An exposed β-strand edge beside a helix poses a double chemical problem: a binder must satisfy the strand's backbone hydrogen bonds while fitting side chains against a partly greasy, partly charged surface. Here that site belongs to a nucleotide-binding universal stress protein (UspA family) from Lentzea. All structures are computer models, and all binding effects are predicted from them, not measured.

Target: MITPIGHTGTVVVGLDGSEAAQRAVRWAASEAARRKSSLRVVHAELPLPPDAPDLSGMARRALHEEALHWTEAAVEAALAVAPGLAVEVRVEVGSALRLLEEESETAALVVVGSRGLGGFAGLLLGSVAVGLSCHSRCPMVVVRGDDLVPDGPVVVGVNGSPENWHVLDRAFEEAGARGAELVAVHAWRPPLGTPGIAESVGIVWSELDVVRGAKVVQRLEACADRHPGVKVSTHVVHGSAAHRLVEFAHGAALLVVGARGTGGLTGMVLGSTSQAVLRHAPCPVLLVRPVLAEQVEHAAR

Starting 70-residue minibinder: MKRKKKVTVYARLRNKDGKEIEAYMSAEAPVGEKVTFEWIKKNMAEQNPDEIPNIEDWEFEIDEAIYELN

Computed backbone of the complex, before any changes:
Amino acid sequence: MITPIGHTGTVVVGLDGSEAAQRAVRWAASEAARRKSSLRVVHAELPLPPDAPDLSGMARRALHEEALHWTEAAVEAALAVAPGLAVEVRVEVGSALRLLEEESETAALVVVGSRGLGGFAGLLLGSVAVGLSCHSRCPMVVVRGDDLVPDGPVVVGVNGSPENWHVLDRAFEEAGARGAELVAVHAWRPPLGTPGIAESVGIVWSELDVVRGAKVVQRLEACADRHPGVKVSTHVVHGSAAHRLVEFAHGAALLVVGARGTGGLTGMVLGSTSQAVLRHAPCPVLLVRPVLAEQVEHAAR
Amino acid sequence: MKRKKKVTVYARLRNKDGKEIEAYMSAEAPVGEKVTFEWIKKNMAEQNPDEIPNIEDWEFEIDEAIYELN
């Protein structure tokens, strides 16, 4: 049996004064309130250059005052969204990525904006979000898109592999917790790319599509039995998985994707679909960590 | 009591004369049972009788299949 880890623990959000971070704070506050948990706002102060010491302490004081300003504003924004929420603040000098990775060891969820202060108009995903997607020890959310759509569906990509099982199970949990519909998307492309080539080798695509879809749906139905209150639709479509997931994510409350292991003890890598979704989704994206192969096999039964 | 799923299939069909139509079917199937291509063809023909008088004369290109639970 696989039990969801960290659903009742602290929600952590990274803050750097950017507009993306402000949207992330509001989302994280709403999420912590829904979970009946606390929110922890984390900010990394810029370290001073080692070859330009701050003998008067003026630069350090200015950076700290900026941090206080941003964290106070974040607490106010969080409480405006969720009055009565328990909010904690952590400010330290150093790397935002390292600080958030450390927080992820005990947090239920780590939340970041899609870009930071150094982002430019063409940047789709900031360096902290990219780094955390590889190093986070707990699930992470990248808050993307315009204002939240809390009544929207939860969207999940389905590829039919055993590794995808825990991602599906988490998506059902998220939909159930929100009272939302789950929209599962299975996208595929013909391996040869053109109908003429497929016909010359005797492939009947309509029959193959049905076989692939039926297999995916059977697996999803098994997962759905553990979540009987969740209304789910499974869409079997042609095309790029990343492109179709982004399309289905318009108006969604959350898009759920997974990472896969590297075959080592603790390694994690994102496939091209998850990478594209993190960069392009029009809604918040939940990245779910890989699980042990034995646990995946049991969940798939 | 067995759960049921609603299956909706959108397809383009073309006959030997090159006539192309867009058609759909919607029907319920038991959860746990695989939906077969023959089941889809049967329902498509039954729900579009004037357009598809002989289902075996038509080639299918499935555009989307939607399976809904609960």

The binder's third strand pairs with target residues V232 to V236, while its first helix and the preceding loop face the target's helix. Each variant changes the binder and is compared with the incumbent, the best design so far.

## Variant 1: F37W

Problem: F37, in the binder's first helix, rests against target S206, E207 and V210. If we make F37W, do we lose affinity?

Solution: Yes, predicted affinity falls. The variant cannot be placed reliably, but the larger indole may crowd the target's helix.

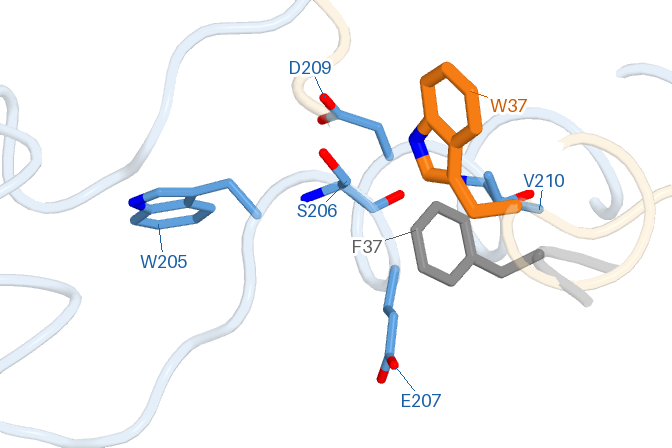
F37W is overlaid on the incumbent's pose, with the old side chain gray, the new one orange and target residues, including S206, E207 and V210, blue. These views use one predicted model apiece and draw its polar contacts as dashes; the description keeps to bonds found in a majority of the models.

## Variant 2: F37D+E64Y

Problem: Binder F37 meets the target's helix, while third-strand E64 hydrogen-bonds to target H235 and touches V237. How would you characterise the impact of F37D+E64Y on the bound state?

Solution: It is predicted to be destabilised. No dependable pose emerges. Aspartate near target E207 could be repelled, but neither change is isolated.

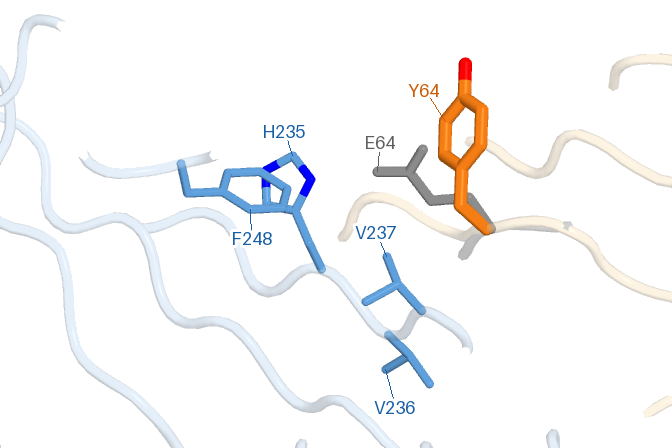
E64Y is overlaid on the incumbent's pose near target H235, V237 and F248.

## Variant 3: A65I

Problem: Third-strand A65 makes a backbone hydrogen bond with target V236. Is A65I tolerated without loss of affinity?

Solution: Yes, and predicted affinity improves greatly, making this the incumbent. Isoleucine keeps the bond and packs against target D209, V210 and V236, probably filling space that alanine leaves between strand and helix. Some packing shifts elsewhere.

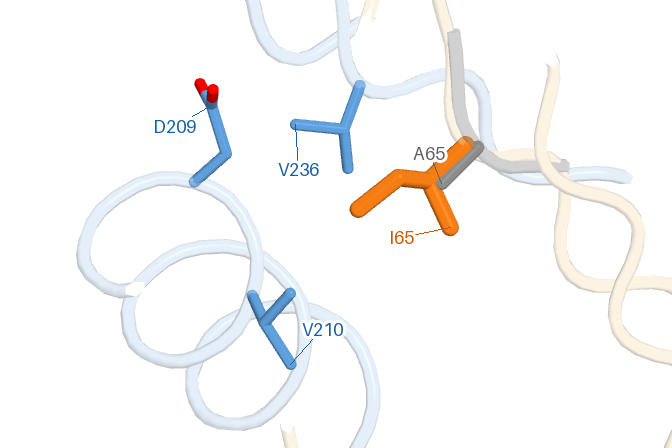
A65I is shown with target D209, V210 and V236.

## Variant 4: I66T

Problem: Third-strand I66 lies against target H235. For binding, is I66T an upgrade or a downgrade?

Solution: A predicted downgrade. Threonine still touches H235 and adds a hydrogen bond to it, which may not repay the cost of shedding water and losing hydrophobic surface.

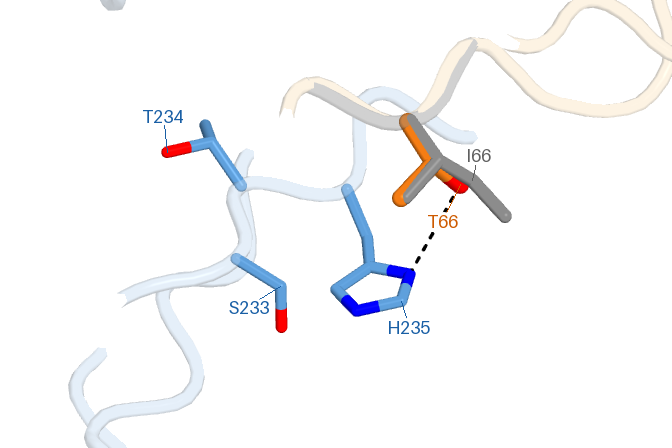
I66T is shown with target S233, T234 and H235.

## Variant 5: I62H

Problem: Third-strand I62 contacts target S206. If we make I62H, do we lose affinity?

Solution: Yes, computed affinity falls sharply. Without a trustworthy pose, we can only infer that a polar ring fits poorly where an aliphatic chain sits.

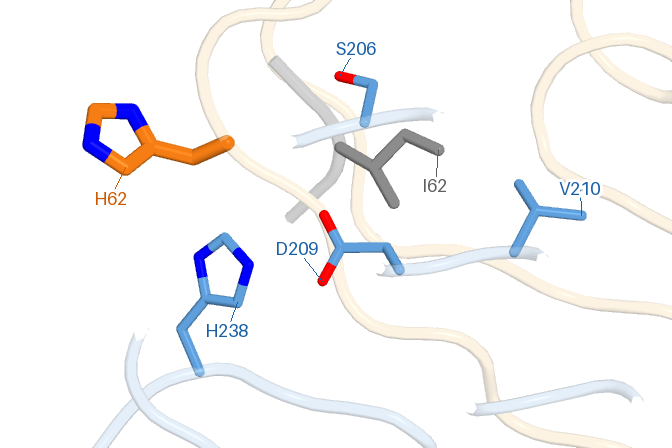
I62H is overlaid on the incumbent's pose near target S206, D209 and V210.

## Variant 6: I65K

Problem: Binder I65 sits among target D209, V210 and V236. What does I65K do to the bound state?

Solution: The modelled bound state is strongly destabilised, and its geometry is uncertain. Burying a charge beside valines probably costs more than nearby D209 can offset.

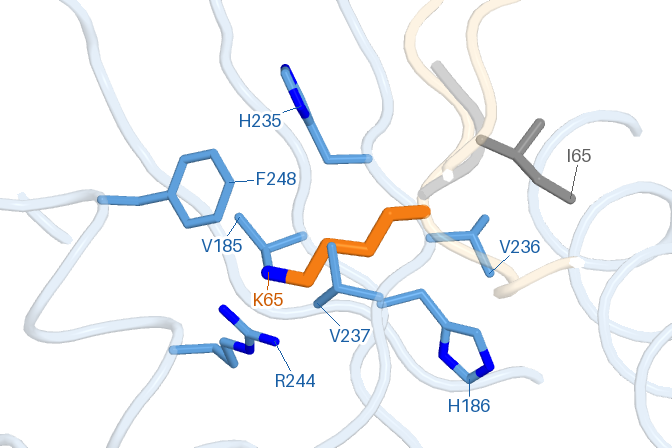
I65K is overlaid on the incumbent's pose, with target H235, V236 and V237 among the residues drawn.

## Variant 7: V35I+I66T

Problem: Binder loop residue V35 grazes target V210 and A214, and binder I66 rests on target H235. Is V35I+I66T tolerated without loss of affinity?

Solution: No, predicted affinity is lost. I35 remains peripheral, T66 again hydrogen-bonds to H235, and binder K5 loses contact with target V217. I66T, unfavorable alone, could account for the decline.

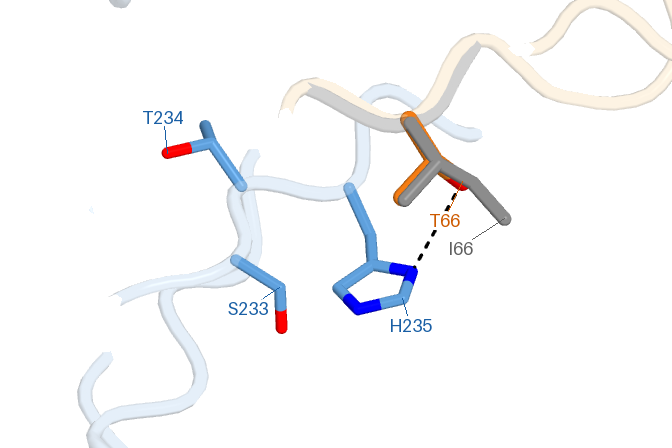
The I66T change appears beside target S233, T234 and H235.

## Variant 8: D63E

Problem: Third-strand D63 only brushes target V236, V237 and H238. Is D63E an upgrade or a downgrade?

Solution: Neither; the prediction is a sideways move, and D63 stays. Glutamate keeps the same charge and marginal contacts, presumably leaving the interface little altered.

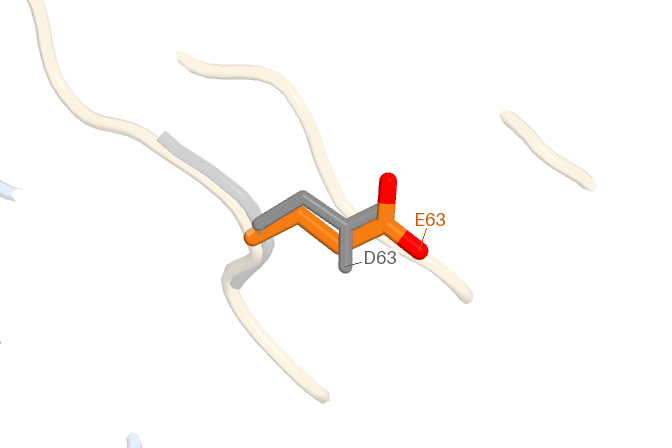
D63E is shown with no target residue close enough to draw.

## Variant 9: K34L+E61F

Problem: In the incumbent, loop residue K34 has no consistent target contact, and third-strand E61 skims target S206. If we make K34L+E61F, do we lose affinity?

Solution: No, we are predicted to gain it, and both changes join the incumbent. L34 packs against target A214 and Q218, F61 still only skims S206, and binder Y67 regains target V236. Leucine's packing is a plausible cause, but the two contributions cannot be separated.

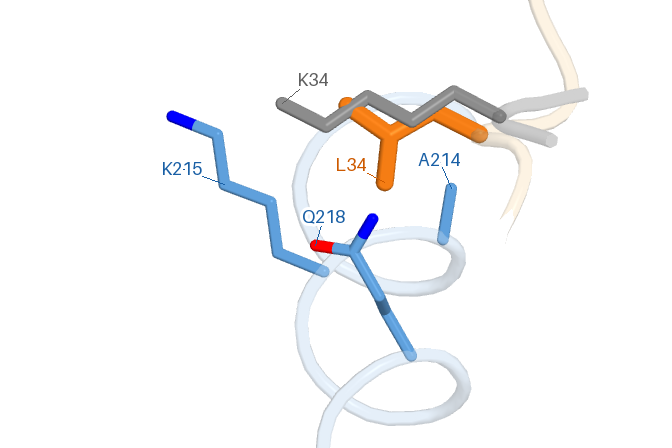
K34L is shown with target A214, K215 and Q218.

## Variant 10: E59F+Y67L

Problem: On the third strand, E59 has no lasting target partner, while Y67 covers target V217 and V236 and pairs with the T234 backbone. How does E59F+Y67L affect the bound state?

Solution: It is greatly destabilised in the prediction. F59 hardly reaches target E199. L67 keeps the backbone bond and touches V217 and T234, but loses V236. Despite added packing elsewhere, the aromatic ring may be missed, though E59F could also contribute.

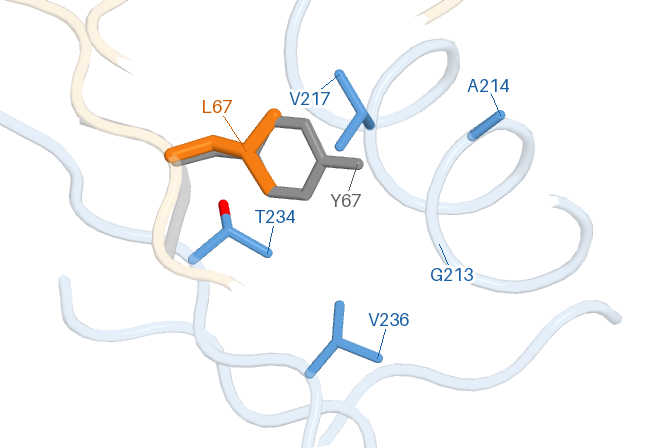
Y67L is shown with target V217, T234 and V236.

## Variant 11: R3A

Problem: Binder loop residue R3 forms a salt bridge with target D225. Is R3A tolerated without loss of affinity?

Solution: Yes, with predicted affinity about unchanged; the incumbent stays. The bridge disappears, suggesting it contributes little, as is common for ion pairs exposed to water.

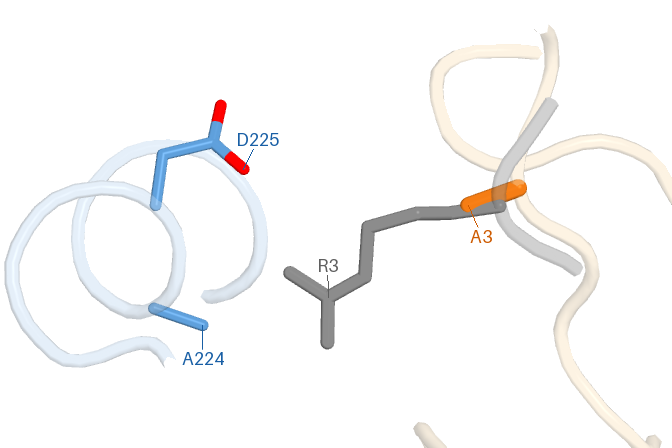
R3A is shown with target A224 and D225.

## Variant 12: E64S

Problem: Binder E64 hydrogen-bonds to target H235 and leans on V237. Is E64S an upgrade or a downgrade?

Solution: Neither; computed binding is similar, and E64 stays. Serine only grazes target V236 and V237, so glutamate's hydrogen bond appears dispensable.

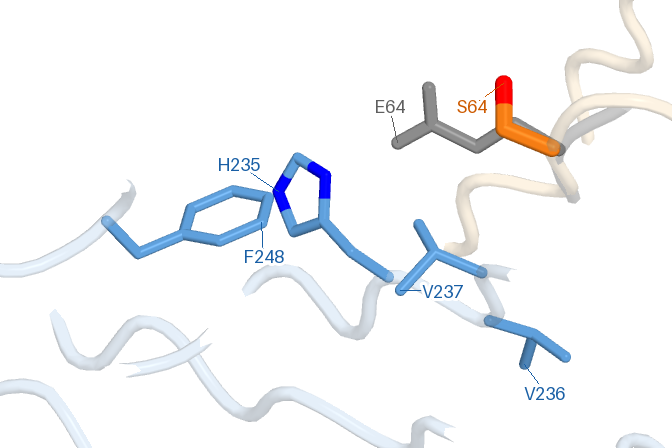
E64S is shown with target H235, V236 and V237.

## Variant 13: Y67D+L69Y

Problem: Binder Y67 covers target V217 and V236, while L69, further along the strand, contacts target E221 and V232. If we make Y67D+L69Y, do we lose affinity?

Solution: Yes, predicted affinity falls steeply. Backbone pairing survives and Y69 adds target A224, but D67 loses V236 and sits near negatively charged E221. Repulsion and lost packing are likely causes, although L69Y may share responsibility.

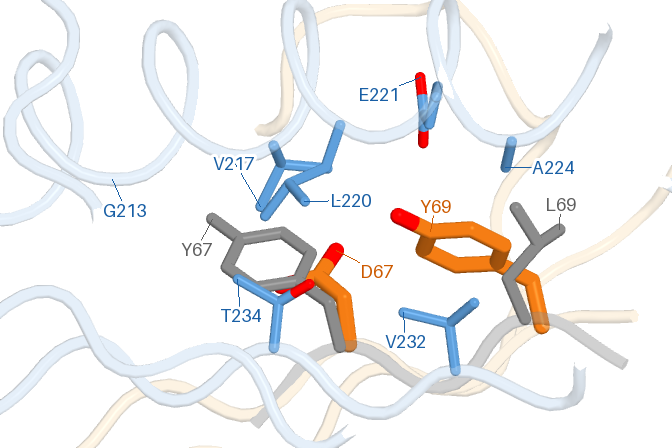
Y67D+L69Y is shown with target V217, E221, A224 and V232.

## Variant 14: I62L

Problem: Binder I62 rests against target S206. How would you characterise the impact of I62L on the bound state?

Solution: Its predicted stability is essentially unaltered, so I62 stays. Leucine engages target W205 through packing and a backbone hydrogen bond. Nearby gains may be offset by lost contacts with target S206 and V210, and by binder E38 approaching like-charged target E207.

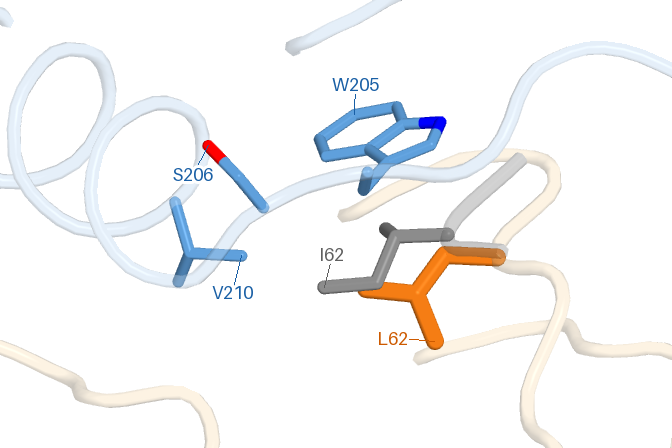
I62L is shown with target W205, S206 and V210.

## Variant 15: F37L

Problem: Binder F37 still lies against target S206, E207 and V210. Is F37L tolerated without loss of affinity?

Solution: Yes, predicted affinity even improves, and the change is kept. L37 packs against E207 and V210 and makes a backbone hydrogen bond to E207. Binder F61 gains target V204 and binder I62 moves from S206 to W205, while binder I40 and F60 lose contacts. The smaller side chain may let this region settle more comfortably.

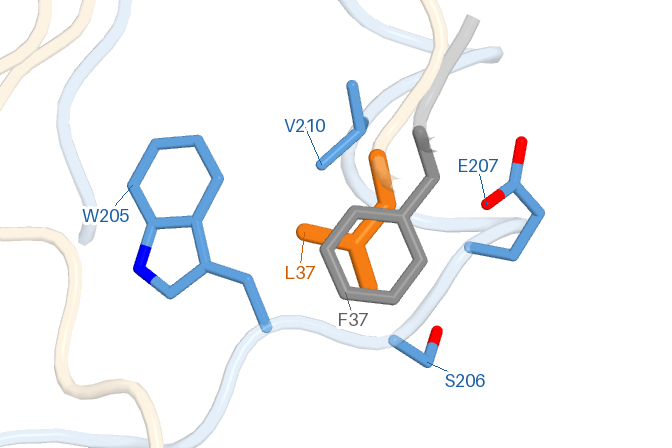
F37L is shown with target W205, S206, E207 and V210.

## What this target wants

The best design overall carries K34L+F37L+E61F+A65I. Its interface is modelled with confidence, and it is predicted to bind far better than the start.

Final sequence: MKRKKKVTVYARLRNKDGKEIEAYMSAEAPVGELVTLEWIKKNMAEQNPDEIPNIEDWEFFIDEIIYELN

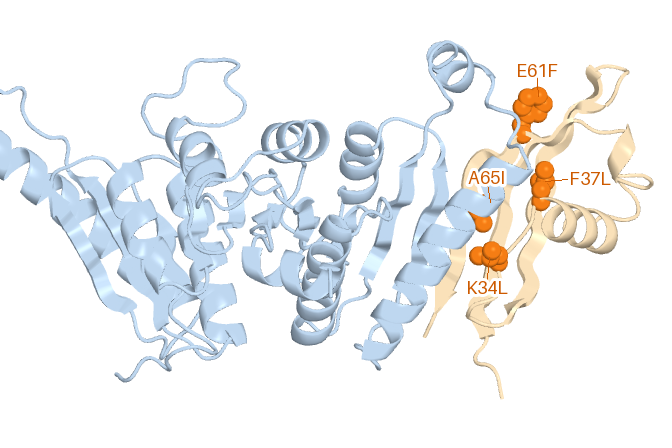
The final complex shows the target in pale blue and the binder in pale orange, with changed side chains as orange spheres.

The predictions favor backbone pairing from binder positions 65, 67 and 69 to target V236, T234 and V232, reinforced by hydrophobic side chains. The clearest preference is isoleucine at 65, over alanine or lysine. Position 37 favors leucine over larger aromatics, 62 accepts isoleucine or leucine but not histidine, and 66 prefers isoleucine to threonine.

Evidence from paired changes is less certain. It supports leucine at 34 together with phenylalanine at 61, keeping tyrosine at 67, and avoiding aspartate at 37 and 67, near the target's glutamates. The salt bridge at binder position 3 and the hydrogen bond at 64 each appear optional. Overall, the predictions favor well-sized nonpolar packing around an intact strand pairing over added polar contacts.